Mutating a minibinder against a winged helix-turn-helix DNA-binding domain protein

The target is a winged helix-turn-helix DNA-binding domain protein from unclassified Caudoviricetes.

Target sequence: MTKGDIIISFFIEHEGIEVEMSEVVSGTGLQPQQIATTIWWLNSTGKINGLVRLRKGVYCFKPKFDIKKHRSHAEIAYEALNEHGKLNPEQLAEIIDVPVSYVYQVIKLVKQKYPVKIKRQVTYEIDV

Starting binder sequence: SVDFDRVKRRITRRAGDPEVGRRARQAFNIVKNDLAAEGPDEREIDRTIDAYIDYARFTIAEEN

A model of the two together, with the target as the first chain:
């Protein structure tokens, strides 16, 4: 029985429940790094749908979860840029749920498939 | 079967950055036997390599 099988079985039994990493550890007997890396792999290769990382160390499985939440960051970013036309790095980071410092890597991945214009500007405002 | 050493060399080359490469190889080591058990073709191996390079970059960003 693979680590992927163990994790999938655990989350099927906990469908709809927000589960913290410590609970996944207790239920699977796997270490946190094994869980995180295996979930990343399952999602990235499409072996599971609906197992989403809601935030650091918190997961939830719903078979009908919004597909955007378990798609790649680049796919979510492309759809966000397509919908909103123009986004700054902070807005994009919030939409795709990544640290702002990771955004330019996501844009690099988007540019591999789609044209992206990058506009750099400086803005100042008075803190009122 | 899957040649783990060859995959790790491809990870190192494609990652470029030594820290990204190190983290990606570590993550691959965790999943490698599960991957091998599925009998993957070269396309799935390439997707797995890219997935773990991206994972490594994400975890570095999340720590900073």
């Amino acid at each position: 029985m693979t680590k992927g099988d163990i994790i999938i079985s655990f989350f099927i039994e906990h469908e709809g429940i927000e589960v913290e990493m410590s609970e996944v550890v207790s239920g699977t007997g796997l270490q946190p790094q094994q869980i995180a890396t295996t979930i990343w792999w399952l999602n990235s290769t499409g072996k599971i749908n609906g197992l989403v990382r809601l935030r650091k160390g918190v997961y939830c499985f719903k078979p009908k979860f919004d597909i955007k939440k378990h798609r790649s960051h680049a796919e979510i970013a492309y759809e966000a840029l397509n919908e909103h036309g123009k986004l700054n790095p902070e807005q994009l980071a919030e939409i795709i749920d990544v640290p702002v410092s990771y955004v330019y890597q996501v844009i690099k991945l988007v540019k591999q498939k789609y044209p992206v214009k990058i506009k750099r500007q400086v803005t100042y405002e008075i803190d009122v | 079967s899957v040649d783990f050493d060859r995959v790790k060399r491809r990870i190192t080359r494609r990652a470029g950055d030594p820290e990204v490469g190190r983290r990606a190889r570590q993550a691959f080591n965790i999943v490698k036997n599960d991957l091998a058990a599925e009998g993957p073709d070269e396309r799935e191996i390439d997707r797995t390599i890219d997935a773990y390079i991206d994972y490594a970059r994400f975890t570095i960003a999340e720590e900073n």

All structures and binding outcomes here were computed, and none was measured in an experiment.

1. Y55K, in the binder's third helix, ranked far worse than the starting design. The tyrosine had rested against target T37 and W40, whereas lysine kept only W40. Binder A27 also lost touch with target T37, and binder F58 with target R53. A flexible, charged chain was probably a poor substitute for a broad ring on this surface.

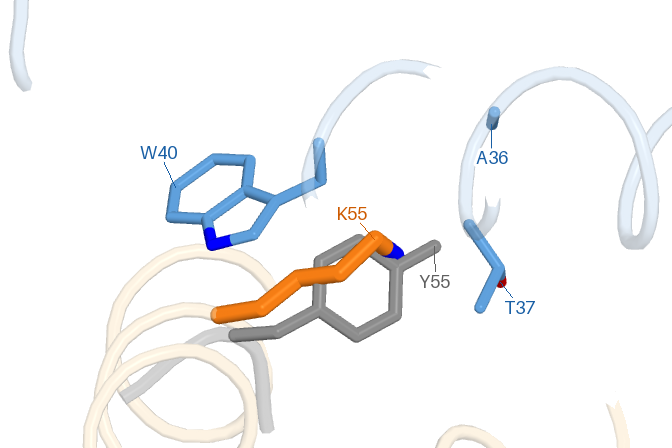
Y55K beside target A36, T37 and W40, with the old side chain in gray, the new one in orange and target residues in blue. Each close-up shows one of several predicted models, with close polar atoms joined by dashes; the text goes by what most predictions agree on, which may be fewer bonds.

2. N33T, in the second helix, was predicted to be beneficial and became the working design. The asparagine had made no consistent contact with the target, and threonine only grazed target K3. So faint a contact does not really explain the gain.

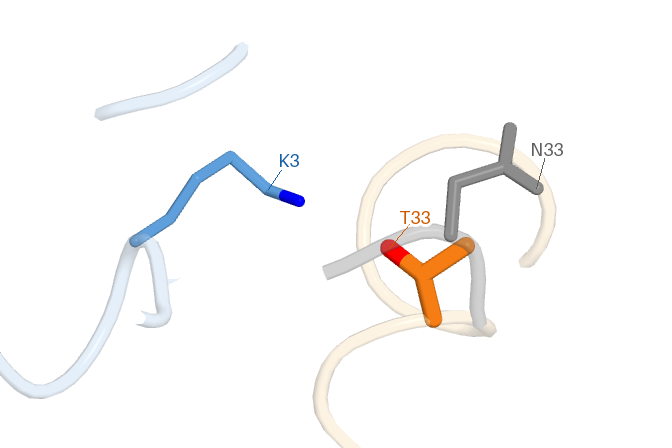
N33T with target K3.

3. E62L was expected to be a much weaker binder than the working design. Near the end of the third helix, the glutamate had formed a salt bridge with R53 on a target strand. Leucine cannot pair with that charge and found no lasting contact of its own, while binder A27 slipped off target T37. Losing the charge pair was the likeliest cause.

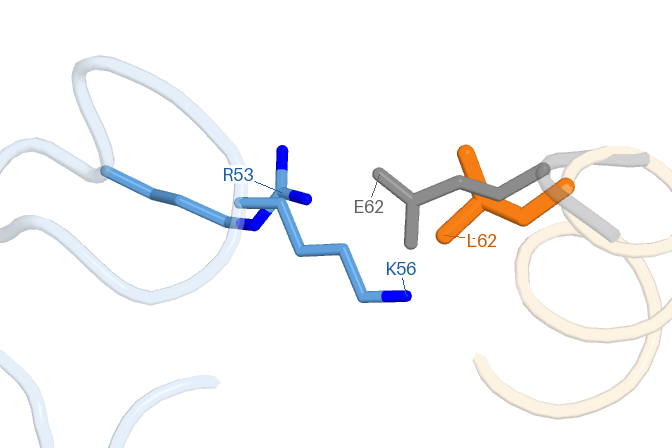
E62L with target R53 and K56.

4. Y55F/E62D ranked far worse and was dropped. Phenylalanine still lay against target T37 and W40, and aspartate still formed the salt bridge to target R53, so the contacts offered no clear explanation. One mutation removed a hydroxyl and the other shortened an acid, and this variant could not separate their effects.

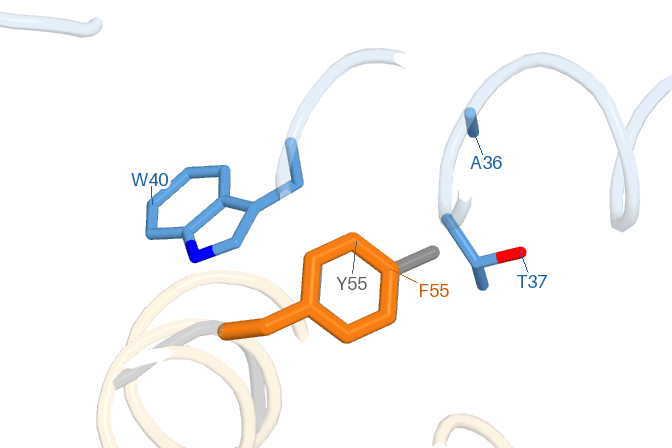
Y55F with target A36, T37 and W40, the old binder overlaid on the new pose.

5. D34N/L35F, in the second helix, was predicted to be strongly deleterious. Binder D34 had touched target T2, K3 and W41, formed a salt bridge with K3, and hydrogen-bonded to the backbone of K3 and G4. Those two residues begin a target helix, where exposed backbone NH groups suit a negative charge. Binder L35 had leaned on target W41. The variant could not be placed reliably on the target, so its contacts were unknown, and either the lost charge or the added bulk could have been responsible.

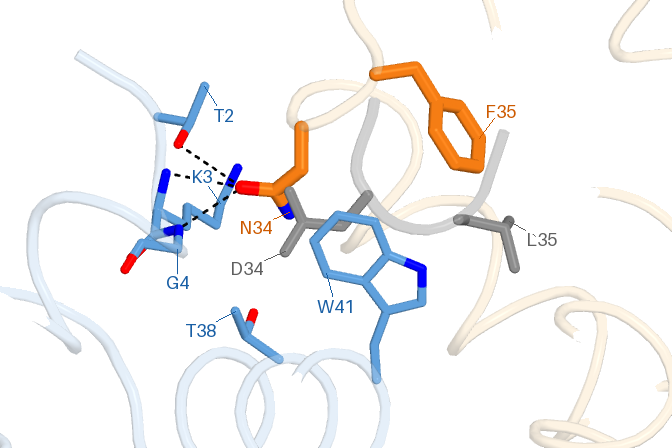
D34N/L35F with target T2, K3, G4, T38 and W41.

6. A51L/Y52L, in the third helix, ranked better and was carried forward alongside N33T. Binder L51 kept the alanine's backbone hydrogen bond to target W40 and added contacts with W41 and S44. Binder Y52 had touched target T37 and W41 and hydrogen-bonded to the T37 backbone, but L52 had no persistent partner. Target T37 instead gained a hydrogen bond from binder Y55 and a contact with V31, while losing A27. The binder's E44 salt bridge to target K47 and its T48 hydrogen bond to target W41 both disappeared. With so much rearranged, neither mutation could yet be credited.

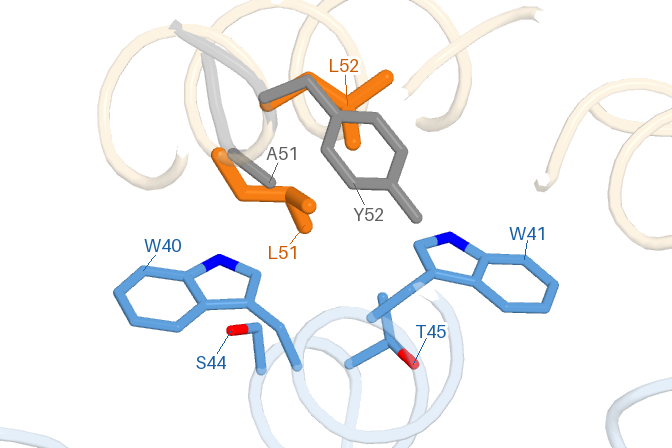
A51L/Y52L with target W40, W41, S44 and T45, the old binder overlaid on the new pose.

7. D34Q/L51M was expected to bind far more weakly than the new working design. Of the aspartate's whole network, glutamine retained only a contact with target T2, and binder I30 lost its backbone hydrogen bond to target K3. Methionine touched target W40 and S44 but gave up the backbone hydrogen bond to W40. The damage around position 34 looked the more extensive, although both mutations may have contributed.

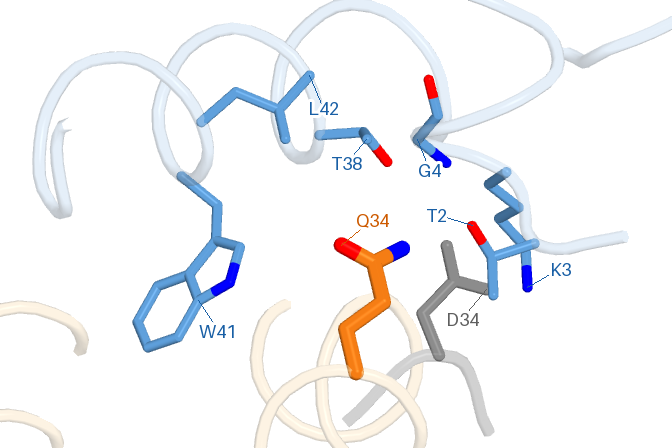
D34Q with target T2, K3, G4, T38, W41 and L42.

8. L35A ranked far worse. Leucine had sat against the indole ring of target W41, which alanine could hardly reach. At neighboring target W40, binder F58 lost its contact and binder L51 traded its backbone hydrogen bond for simple packing. Position 35 appeared to need enough hydrophobic bulk to cover W41, and perhaps to steady the surrounding interface.

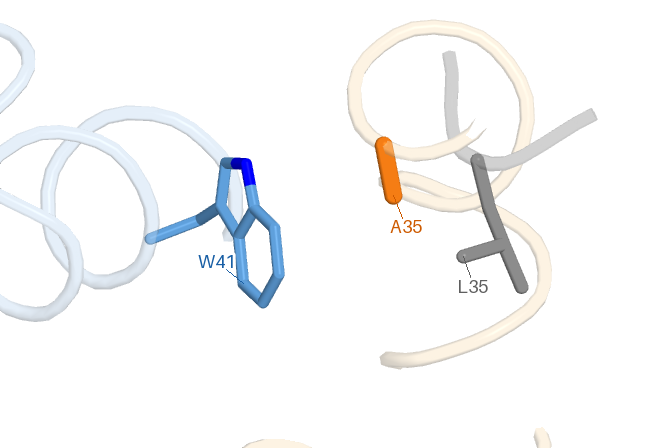
L35A with target W41.

9. For L51F/E62Q, the predicted effect was strongly deleterious. Phenylalanine kept the backbone hydrogen bond to target W40, but touched S44 and T45 where leucine had touched W41 and S44. Glutamine stayed against target P99 while losing the K56 contact and the R53 salt bridge. That loss echoed E62L, though the larger ring at position 51 could also have been costly.

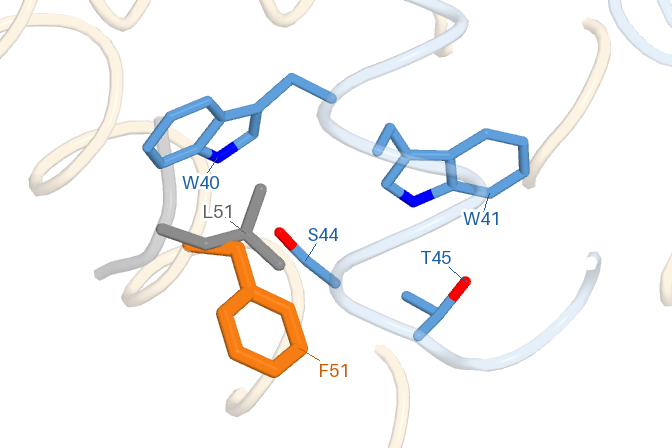
L51F with target W40, W41, S44 and T45.

10. L51A, which restored the original alanine, was expected to be a stronger binder and became the working design. Alanine gave up the leucine's contacts with target W41 and S44 but kept the backbone hydrogen bond to W40. Binder T48 again touched and hydrogen-bonded to target W41, and the salt bridge from binder E44 to target K47 returned, although binder V31, E38 and F58 each shed a contact. A small residue may have let the third helix settle better. With only N33T and Y52L remaining, the gain in variant 6 could now be traced to Y52L, even though that leucine had shown no regular target contact.

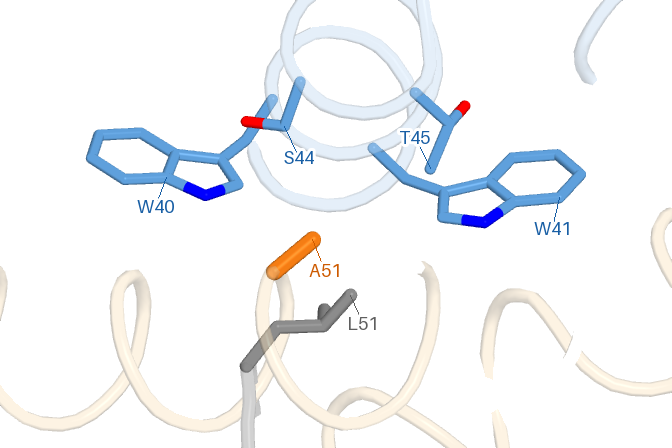
L51A with target W40, W41, S44 and T45.

11. A51W ranked far below the working design. Tryptophan reached target S44 and T45, but the backbone hydrogen bond to target W40 was lost, as was the salt bridge between binder E44 and target K47. The large ring probably prevented the close approach that alanine allowed.

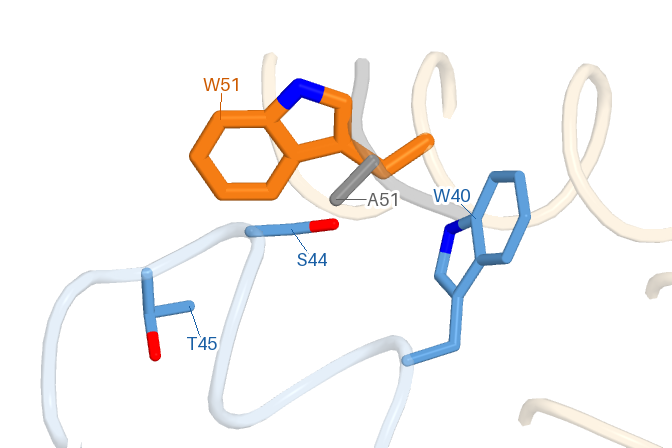
A51W with target W40, S44 and T45.

12. D50E, in the third helix, was predicted to be neutral and was not kept. Aspartate had only brushed target K113, and glutamate made no sustained contact. This position seemed to lie at the rim of the interface, where the length of the acid mattered little.

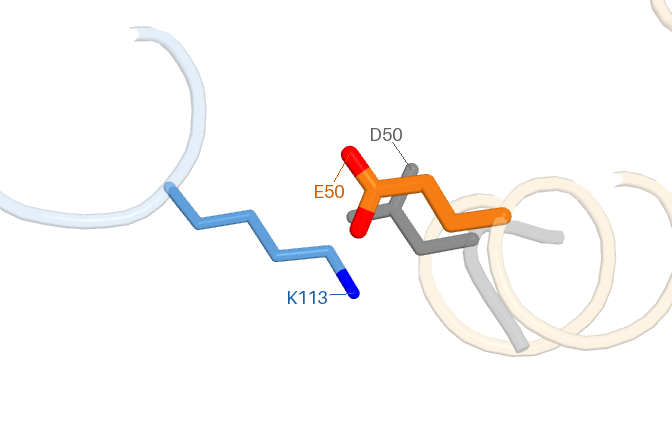
D50E with target K113.

13. With A61P, the binder was expected to be much weaker. Alanine had rested against target Y102, which proline only skimmed, and the adjacent binder E62 lost its salt bridge to target R53. Proline lacks the backbone NH that a helix uses for hydrogen bonding, so it likely distorted the end of the third helix. A new contact between binder V31 and target T37 did not compensate.

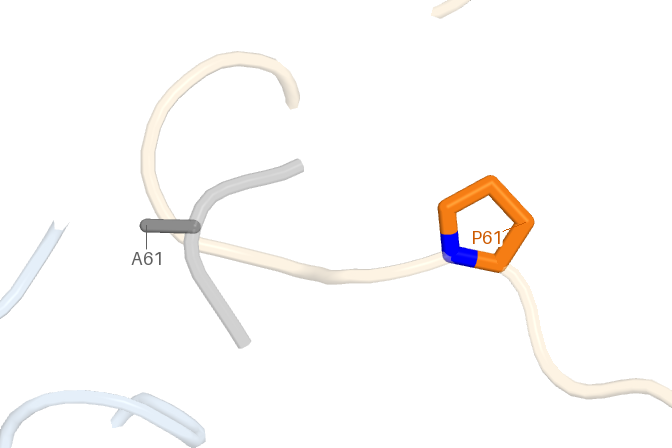
A61P with the old binder overlaid on the new pose and no target residue near enough to draw.

14. D54E ranked about the same, leaving the working design unchanged. Binder D54, in the third helix, had made a backbone hydrogen bond with target Y102, whereas glutamate had just a glancing contact with target W40. That hydrogen bond apparently contributed little.

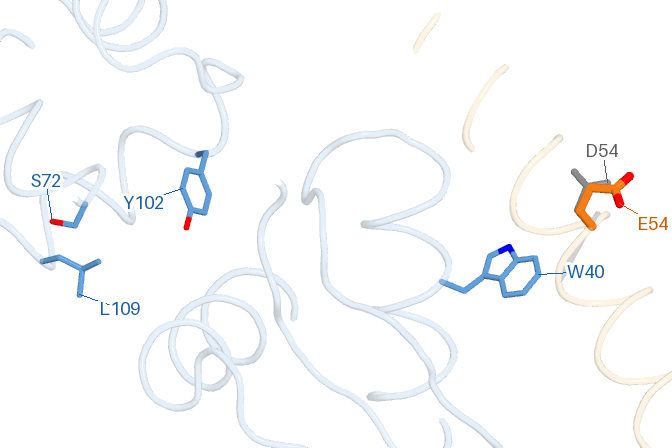
D54E with target W40, S72, Y102 and L109.

15. E44D was predicted to be neutral and was set aside. The shorter acid lost the salt bridge to K47, in a target loop, and gained no other partner. This charge pair therefore seemed dispensable, possibly because binder E38 also paired with that lysine in the working design.

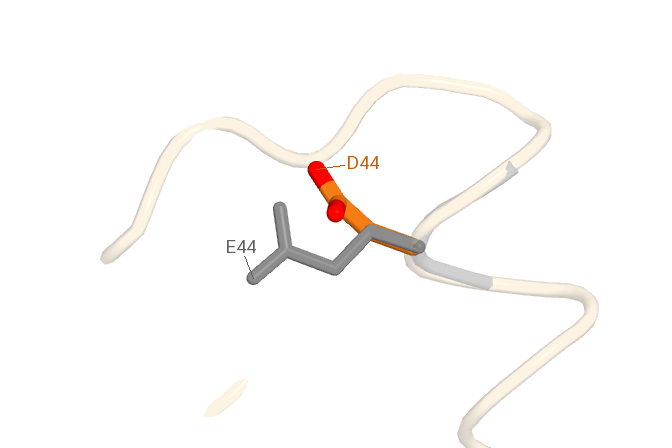
E44D with the old binder overlaid on the new pose and no target residue near enough to draw.

16. Y55F, this time alone, ranked level with the working design and was not adopted. Phenylalanine lost the hydrogen bond to target T37, but stayed against T37 and W40 and added A36. Taken with Y55K, this suggested that the ring mattered more than the hydroxyl. It also cast suspicion on E62D in variant 4, although that variant had been built before Y52L was introduced.

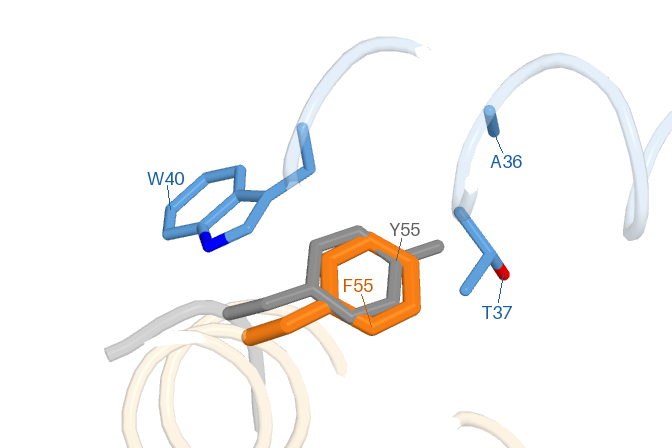
Y55F with target A36, T37 and W40.

17. D34Q/F58W was predicted to be highly deleterious. Glutamine touched target T2 and W41 and hydrogen-bonded to T2 and the G4 backbone, but lost every interaction with K3. In the third helix, binder F58 had fitted among target W40, R53, V98 and P99, and tryptophan kept only the first two. Binder E38 and E44 also lost interactions with target K47. Since both mutated sites lost partners, the blame could not be divided.

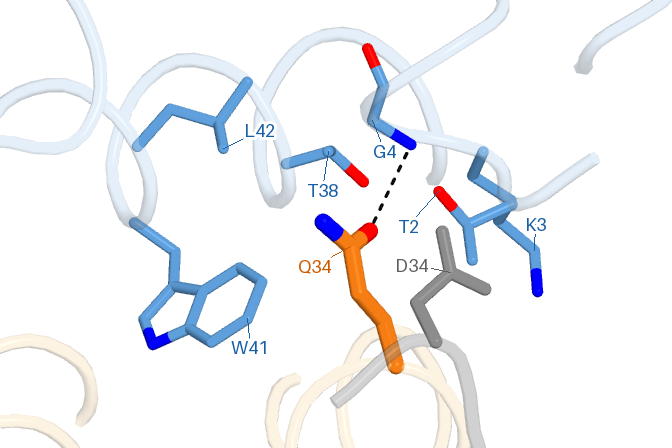
D34Q with target T2, K3, G4, T38, W41 and L42.

18. D34H ranked worse and was not kept. Histidine touched target T2, G4 and W41 and hydrogen-bonded to T2, but lost the K3 salt bridge and both hydrogen bonds to the target backbone. Binder I30 lost its backbone hydrogen bond to target K3 too, while L52, Y55 and E62 picked up contacts elsewhere. As the only single mutation at position 34, it gave the clearest sign that a compact acid suited the start of this target helix.

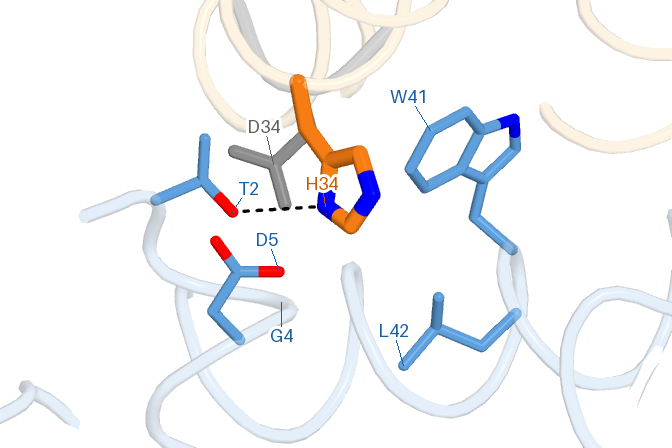
D34H with target T2, G4, D5, W41 and L42, the old binder overlaid on the new pose.

The best design was the one from variant 10, carrying N33T/Y52L. It ranked far better than the starting design, and its interface was predicted with confidence.

Final binder sequence: SVDFDRVKRRITRRAGDPEVGRRARQAFNIVKTDLAAEGPDEREIDRTIDALIDYARFTIAEEN

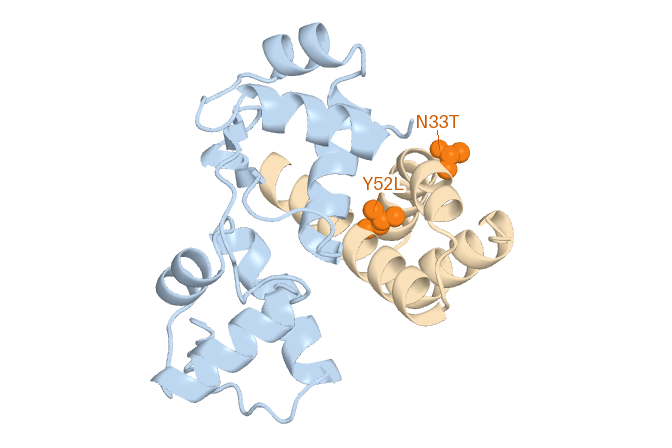
The whole final complex, with the target in pale blue, the binder in pale orange and the side chains that differ from the start as orange spheres.

For this target, the predictions favored hydrophobic cover over its T37, W40 and W41, flanked by acids. That meant an aromatic ring, tyrosine or phenylalanine, at binder position 55 and leucine at 35. Binder I30, V31, T48 and F58 completed this surface, though none was tested alone. Among the acids, aspartate at 34 suited target K3 and the backbone of K3 and G4, and glutamate at 62 suited target R53. Every variant that replaced either one ranked worse, whereas the acids at binder positions 44, 50 and 54 tolerated a change in length.

The predictions also favored alanine at binder position 51, threonine at 33 and leucine at 52, the last two for reasons their direct contacts did not reveal. They argued against removing the charge at 34 or 62, shrinking L35 to alanine, putting lysine at 55, crowding position 51 with a large ring, or placing proline at 61.